Interviewer: The target is a DUF3077 domain-containing protein from Parashewanella: MPSYAFDLSKNQHVAVRRLMAEVYTKFTLAIRQQHFTCAHKYSGMASALVRVCLVVLNDYELYLMCELLADVLQAQMEYHQYLKAA

The starting antibody Fv is: VH: QVQLVQSGAEVKKPGASVKVSCKASGYTFTDDKINWVRQAPGQGLEWMGEIKPSNGLAYYDEKFQGRVTMTRDTSISTAYMELSRLRSDDTAVYYCARNDYYDRRSFAYWGQGTTVTVSS VL: DIQMTQSPSFLSASVGDRVTITCRASQSINNGLAWYQQKPEKAPKRLIYKASTLDSGVPSRFSGSGSGTEFTLTISSLQPEDFATYYCQQYNRFPPTFGQGTKLEIK

This is the structural model for those sequences.
Amino acid sequence: MPSYAFDLSKNQHVAVRRLMAEVYTKFTLAIRQQHFTCAHKYSGMASALVRVCLVVLNDYELYLMCELLADVLQAQMEYHQYLKAA
Amino acid sequence: QVQLVQSGAEVKKPGASVKVSCKASGYTFTDDKINWVRQAPGQGLEWMGEIKPSNGLAYYDEKFQGRVTMTRDTSISTAYMELSRLRSDDTAVYYCARNDYYDRRSFAYWGQGTTVTVSS
Amino acid sequence: DIQMTQSPSFLSASVGDRVTITCRASQSINNGLAWYQQKPEKAPKRLIYKASTLDSGVPSRFSGSGSGTEFTLTISSLQPEDFATYYCQQYNRFPPTFGQGTKLEIK
Repeated sequence: MPSYAFDLSKNQHVAVRRLMAEVYTKFTLAIRQQHFTCAHKYSGMASALVRVCLVVLNDYELYLMCELLADVLQAQMEYHQYLKAA
Repeated sequence: QVQLVQSGAEVKKPGASVKVSCKASGYTFTDDKINWVRQAPGQGLEWMGEIKPSNGLAYYDEKFQGRVTMTRDTSISTAYMELSRLRSDDTAVYYCARNDYYDRRSFAYWGQGTTVTVSS
Repeated sequence: DIQMTQSPSFLSASVGDRVTITCRASQSINNGLAWYQQKPEKAPKRLIYKASTLDSGVPSRFSGSGSGTEFTLTISSLQPEDFATYYCQQYNRFPPTFGQGTKLEIK
């Protein structure tokens, strides 16, 4: 797999990385507490950041990096929805 | 291995719509984005947009915003591009394309192209 | 949008010649550039990605160089099958954009 990484020499990459890390942390906590409505909201916030990277920042590399992270959150949401249904 | 097979040539009148299909095989359809690129006769390549098959989210070049819709049906591994309110200058070959593992930003695989002719 | 300008637009050369095609970006795109070859009535074929990485199955006579705003595609010894149109494409900034193309004719 090719490796994607934030370019820490770019201020926008640093800022977006911080925002995504914050969202990821809150999502993970919500999953641990089985507060799935909150986890869903944080997954949505990650998706919104992905759109900002592409449409507002026009940074395709940043977009792809954030999209990869947002996909991880979405996959965890789907997994936990299956467990809830069981 | 990886193969993108597009629907056949279309002849349309101005004001109509066209919907081109792109059926994927040889990889998991939801892994990578499908891009659409067109080429008018004797002209260069023009990127139109991309779609992510796993969630259906699409982004378009501003030039086509409001006239183009990109969709997919994951059950048959097929992407679609629909262009509405056709004009004569929409006459072109329309390609679908996707990246590979080594560079997710350039286009390693291309469909054979679909000729769309718009004439009165 | 980032404008990509190729030069020359037309190039005529003999088999065995060394051929260089250039592509200039209107602003820096780092190494986010690919080169494609297109033969008449065929889809484009990727030759090079990330400015200088040769795609699998592409003959070693093709090479790419450059970063930032100036990029080159070089064919070290032109072969008859290299008759085609060549395009550069940037994908560092949204939307991705193509150069206008360079038509290479064999004398």

How does it sit?

Designer: Every structure and binding effect here is computed, not measured. Numbering is sequential along each chain, and residues not marked heavy or light are the target's.

Heavy Tyr59 and light Phe94 cover a patch around Leu54. Heavy Lys33 and heavy Lys52 pair with acidic Glu67, while heavy Glu50 hydrogen-bonds to Tyr60 and Tyr63. Heavy CDR3 reaches the target's N-terminus.

Interviewer: The first step is heavy Tyr59 to Trp. The tyrosine lies against Arg51, Leu54, Val55 and Tyr63. What happens?

Designer: It is expected to hurt, so the start remains the incumbent, our best design so far. No reliable pose emerges; perhaps the larger ring does not fit.

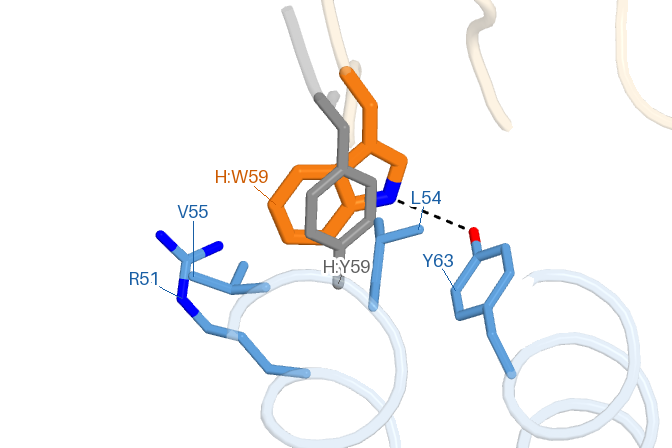
Heavy Tyr59 to Trp near Arg51, Leu54, Val55 and Tyr63, with the old side chain gray, the new orange and target residues blue. In every panel, a dashed line is a polar contact in that particular model; a bond that most other predictions lack is treated as absent in the text.

Interviewer: What about heavy Tyr102 to Arg with heavy Arg105 to Pro? The former has no stable contact; the latter touches Tyr60 and Leu64 and pairs with Glu61.

Designer: Together they are expected to help, and both are kept. Heavy Arg102 meets Leu68 and forms a salt bridge with Asp71, while heavy Pro105 rests on Tyr4. The new charge pair or a stiffer loop could be responsible.

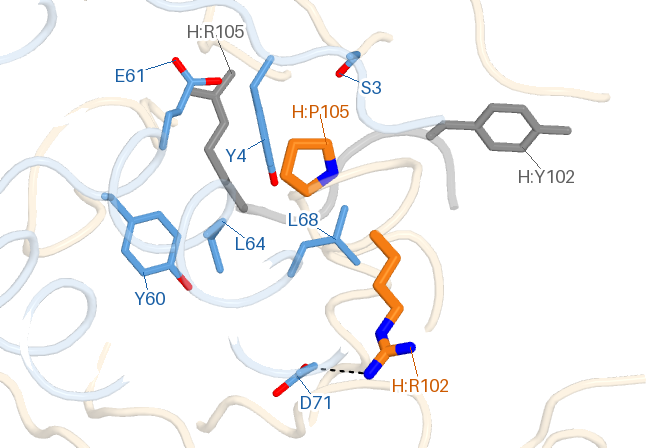
Heavy Tyr102 to Arg and heavy Arg105 to Pro near Tyr4, Glu61, Leu68 and Asp71.

Interviewer: Heavy Lys52 forms salt bridges with Glu67 and Asp71. How does heavy Lys52 to Asn fare?

Designer: It is expected to hurt badly. The antibody cannot be placed with confidence, probably because a short, neutral amide cannot replace those charge pairs.

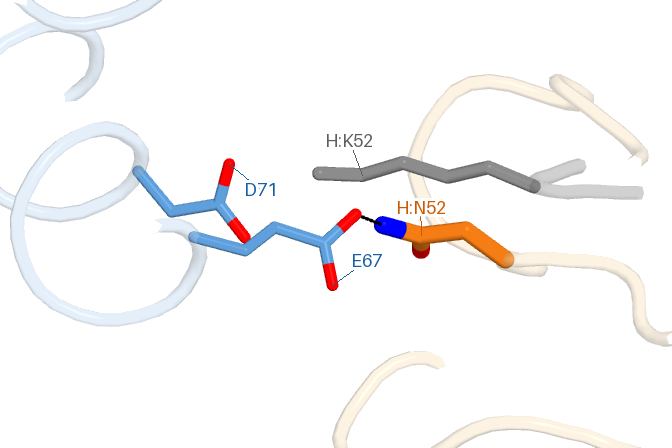
Heavy Lys52 to Asn beside Glu67 and Asp71.

Interviewer: And heavy Pro105 to Tyr, where the proline touches Tyr4?

Designer: That is expected to hurt. The tyrosine reaches Glu61 and Leu64, but heavy-chain hydrogen bonds to Arg51 and Tyr60 disappear. Proline may hold a useful loop shape.

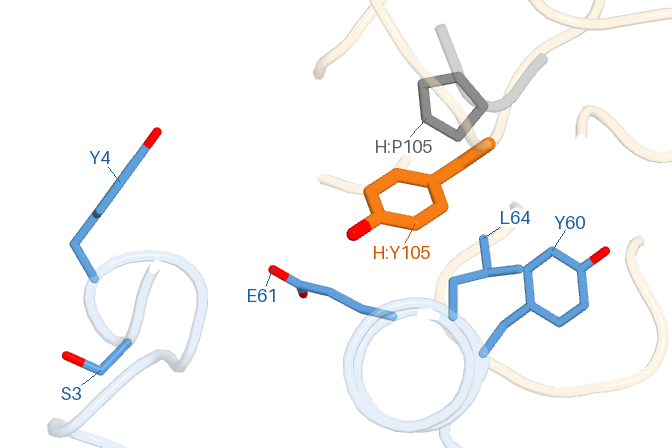
Heavy Pro105 to Tyr near Tyr4, Glu61 and Leu64.

Interviewer: Light Asn92 hydrogen-bonds to Glu61 and pairs its backbone with those of Tyr60 and Glu61. What of light Asn92 to Gly?

Designer: The mutation is expected to hurt. Glycine only grazes Tyr60, and light Arg93 loses its salt bridge with Asp59. Extra flexibility may loosen the loop.

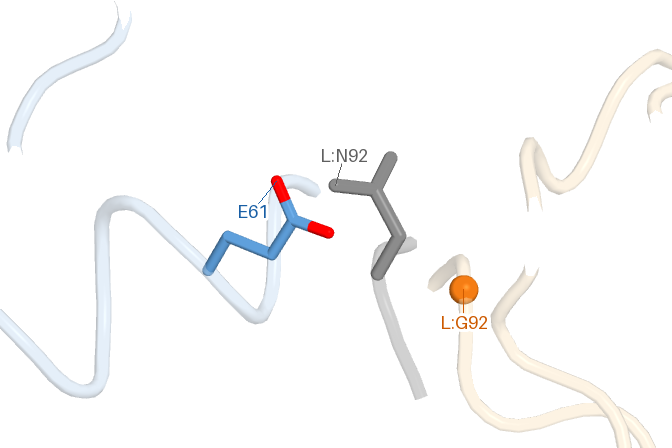
Light Asn92 to Gly beside Glu61.

Interviewer: Next is light Phe94 to Ile. The phenylalanine contacts Leu54, Asn58 and Tyr60, with a backbone hydrogen bond to Asn58.

Designer: This is expected to hurt. The pose moves, and isoleucine retains only Tyr60, suggesting that it lacks the ring's reach toward Leu54.

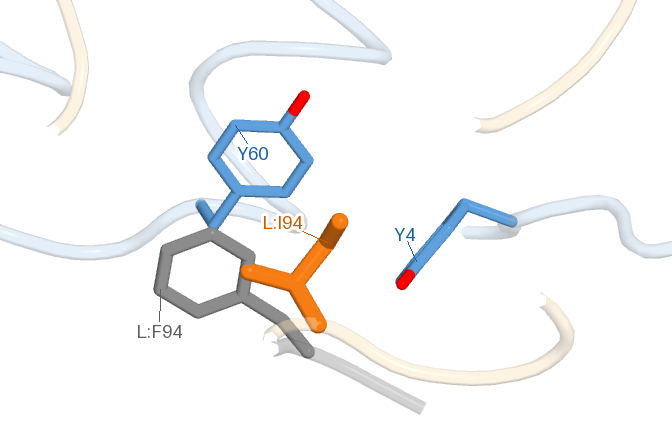
Light Phe94 to Ile near Tyr4 and Tyr60, with the old binder overlaid on the new pose.

Interviewer: And light Phe94 to Arg, from those same contacts?

Designer: It is expected to hurt greatly, with no dependable pose. A charged group probably suits the hydrophobic Leu54 surface poorly.

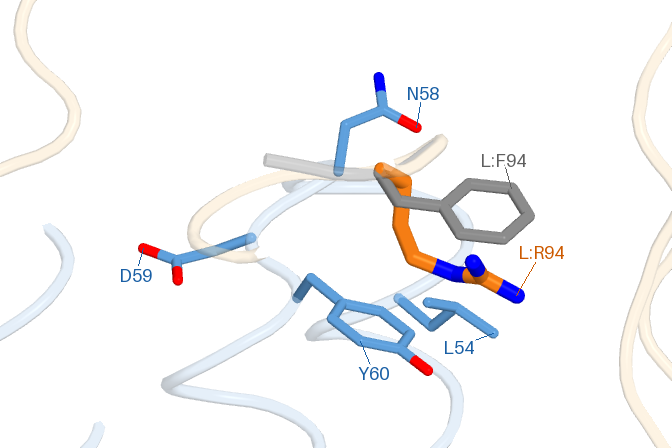
Light Phe94 to Arg near Leu54, Asn58, Asp59 and Tyr60, overlaid on the earlier pose.

Interviewer: Heavy Arg102 touches Leu68 and pairs with Asp71. What does heavy Arg102 to Ile do?

Designer: It is expected to help, giving a new incumbent. Isoleucine has no lasting contact, but salt bridges appear from heavy Arg104 to Glu67 and light Lys50 to Glu61. The benefit may therefore be indirect.

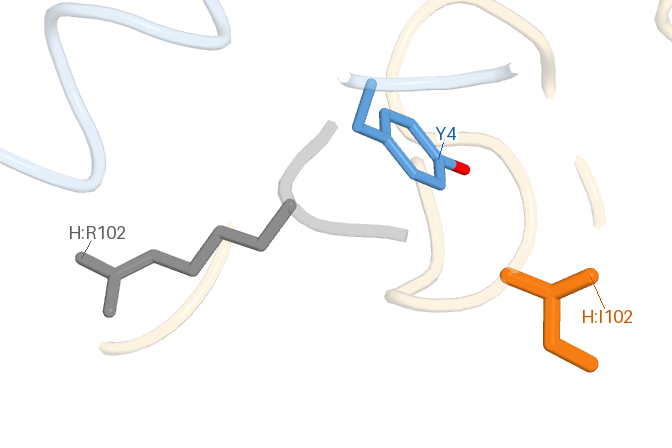
Heavy Arg102 to Ile near Tyr4, with the old binder overlaid on the new pose.

Interviewer: Now take light Lys50 to Thr with light Asn92 to Arg. Both old residues engage Glu61, and the asparagine also bonds to Tyr60's backbone.

Designer: The pair is expected to hurt. Threonine loses Glu61, while arginine pairs with Asp59 and Glu61 but approaches positive Lys10. That repulsion, or the lost salt bridges of light Lys50 and heavy Arg104, may outweigh the gains.

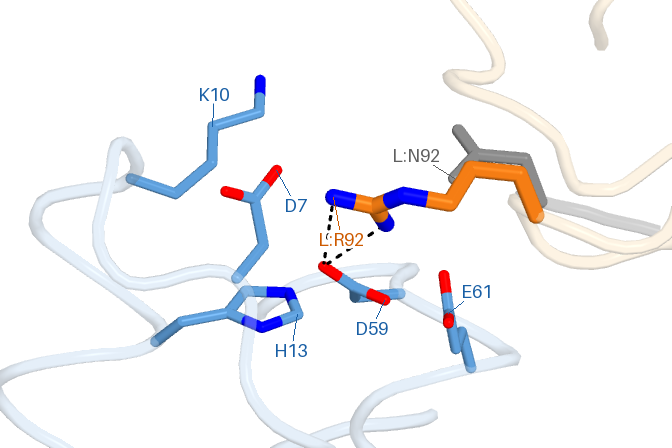
Light Asn92 to Arg near Lys10, His13, Asp59 and Glu61.

Interviewer: How about heavy Leu57 to Asp with light Gly32 to Tyr? The originals just brush Arg51 and Glu61, respectively.

Designer: This step is expected to hurt. Aspartate finds no steady partner, and tyrosine still only brushes Glu61. The salt bridges from heavy Arg104 and light Lys50 vanish, which may contribute.

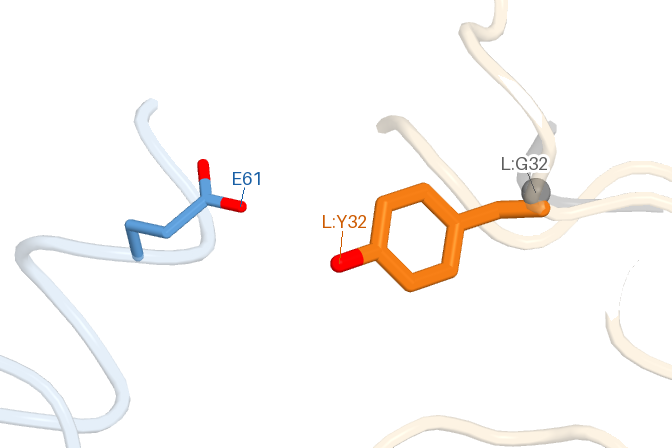
Light Gly32 to Tyr near Glu61, with the old binder overlaid on the new pose.

Interviewer: And light Gly32 to Tyr with light Pro96 to Ala? The glycine skims Glu61, and the proline rests on Tyr60.

Designer: These are expected to help, and both join the incumbent. Tyrosine hardly contacts Glu61 and alanine has no stable contact, but the antibody repositions. Heavy Ala58 gains a backbone hydrogen bond to Arg51, and heavy Tyr59 settles against Arg51 and Val55, though some polar contacts go. The new seating may explain the gain; neither mutation is seen alone.

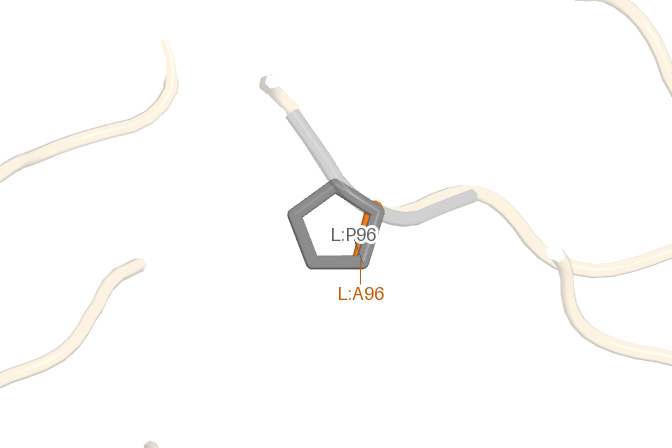
Light Pro96 to Ala, with the old binder overlaid on the new pose and no target residue near enough to draw.

Interviewer: Next come heavy Lys33 to Gln and heavy Tyr59 to Phe. The lysine bonds to Tyr63 and Glu67; the tyrosine covers the Leu54 patch.

Designer: They are expected to hurt severely. Phenylalanine keeps the patch and adds Val50, while glutamine keeps Tyr63 but loses Glu67. The missing salt bridge is a plausible cause, though the missing hydroxyl could matter too.

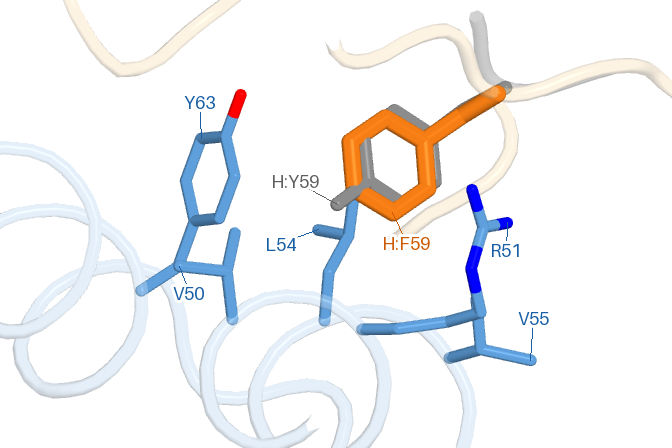
Heavy Tyr59 to Phe near Val50, Arg51, Leu54, Val55 and Tyr63.

Interviewer: What about heavy Lys33 to Arg, from the same contacts, with heavy Pro105 to Ile? The proline now touches Tyr60.

Designer: That combination is expected to hurt a great deal. Arginine keeps the Glu67 salt bridge, isoleucine contacts Tyr60 and Leu64, and the pose changes. These contacts do not explain the drop.

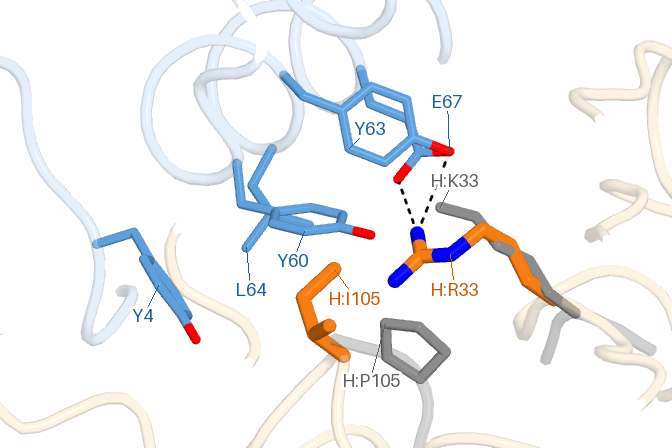
Heavy Lys33 to Arg and heavy Pro105 to Ile near Tyr60, Tyr63, Leu64 and Glu67.

Interviewer: Light Arg93 lies against Asn58. What follows from light Arg93 to Ser?

Designer: It is expected to hurt sharply. Serine scarcely reaches Asn58 and Tyr60, so length may matter, as may positive charge near this acidic stretch.

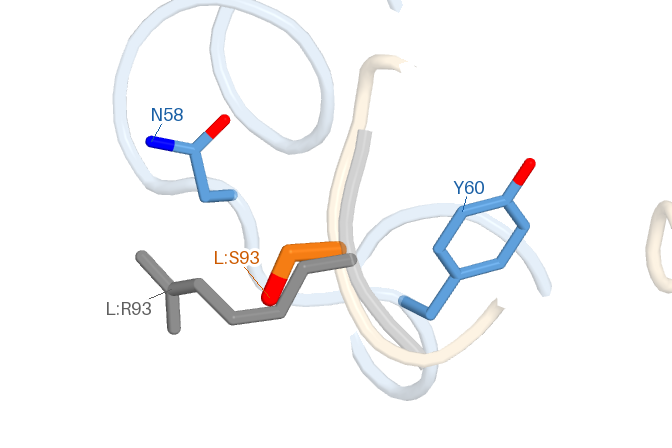
Light Arg93 to Ser beside Asn58 and Tyr60.

Interviewer: And light Phe94 to Val? Here phenylalanine touches Leu54, and its backbone bonds to Asn58.

Designer: Valine is expected to hurt badly. It contacts Tyr60 instead, the antibody shifts, and heavy Ala58 and heavy Tyr59 lose contacts with Arg51. The ring seems to anchor the pose.

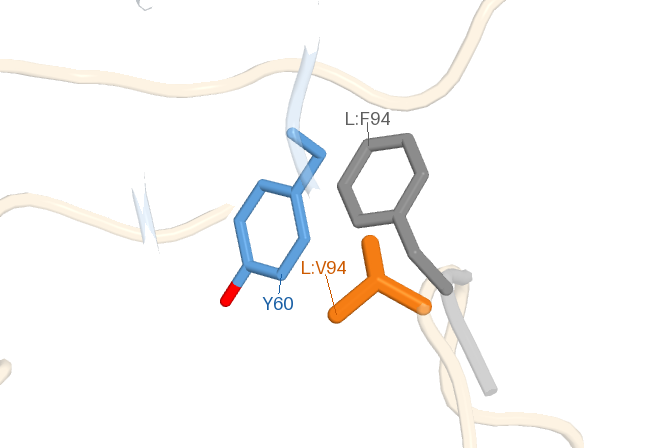
Light Phe94 to Val near Tyr60, with the old binder overlaid on the new pose.

Interviewer: Heavy Ser54 has no consistent contact. How does heavy Ser54 to His do?

Designer: It is expected to hurt. Histidine merely skims Gln74 and Glu78, and heavy Ile102 loses Pro2. The added bulk apparently offers little in return.

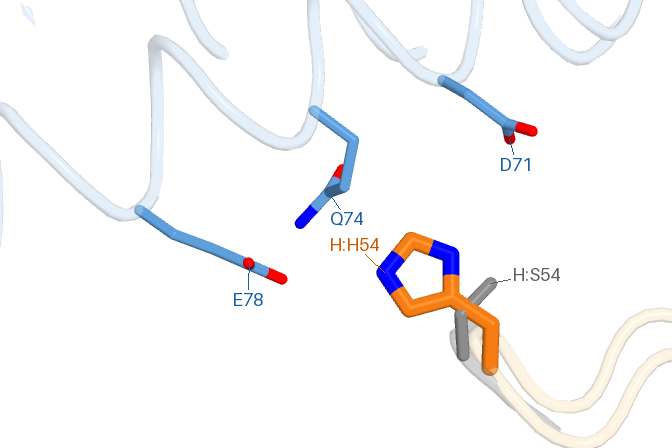
Heavy Ser54 to His near Asp71, Gln74 and Glu78.

Interviewer: In the incumbent, heavy Ile102 touches Pro2. What about heavy Ile102 to Arg?

Designer: The reversal is expected to help and is kept. Arginine lies against Leu68, without its earlier Asp71 salt bridge, and heavy Tyr101 gains contact with Met1. Since the opposite swap is favored earlier, the preference probably depends on the pose and the intervening light-chain mutations.

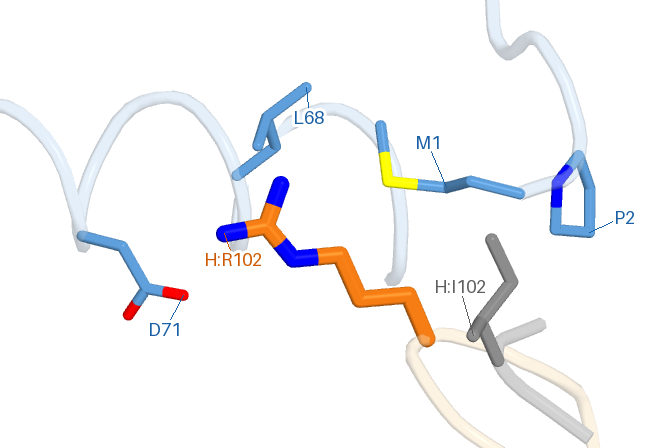
Heavy Ile102 to Arg near Met1, Pro2, Leu68 and Asp71.

Interviewer: Which design is best overall?

Designer: This incumbent: VH: QVQLVQSGAEVKKPGASVKVSCKASGYTFTDDKINWVRQAPGQGLEWMGEIKPSNGLAYYDEKFQGRVTMTRDTSISTAYMELSRLRSDDTAVYYCARNDYRDRPSFAYWGQGTTVTVSS VL: DIQMTQSPSFLSASVGDRVTITCRASQSINNYLAWYQQKPEKAPKRLIYKASTLDSGVPSRFSGSGSGTEFTLTISSLQPEDFATYYCQQYNRFPATFGQGTKLEIK

It carries heavy Tyr102 to Arg, heavy Arg105 to Pro, light Gly32 to Tyr and light Pro96 to Ala. It is predicted to be far better than the start, with moderate confidence in its interface.

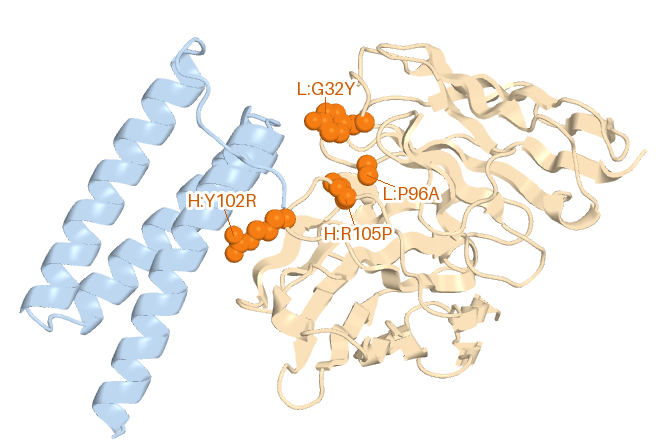
The final complex, with the target pale blue, the binder pale orange and side chains that differ from the start as orange spheres.

Interviewer: What does this target want from a binder?

Designer: The predictions favor lysine at heavy 52 facing Glu67 and Asp71, and probably at heavy 33, though that position changes only alongside others. Over the Leu54 patch they favor particular rings, heavy Tyr59 and light Phe94. Along Asn58 to Glu61, they prefer hydrogen-bonding light Asn92 and long light Arg93. Proline suits heavy 105, whereas heavy 102 depends on context, and light Tyr32 and light Ala96 are supported only as a pair.

They argue against neutralizing those lysines, enlarging heavy Tyr59, putting aliphatic or positive side chains at light 94, or trimming light 92 and 93. Extra contacts alone do not ensure better predicted binding.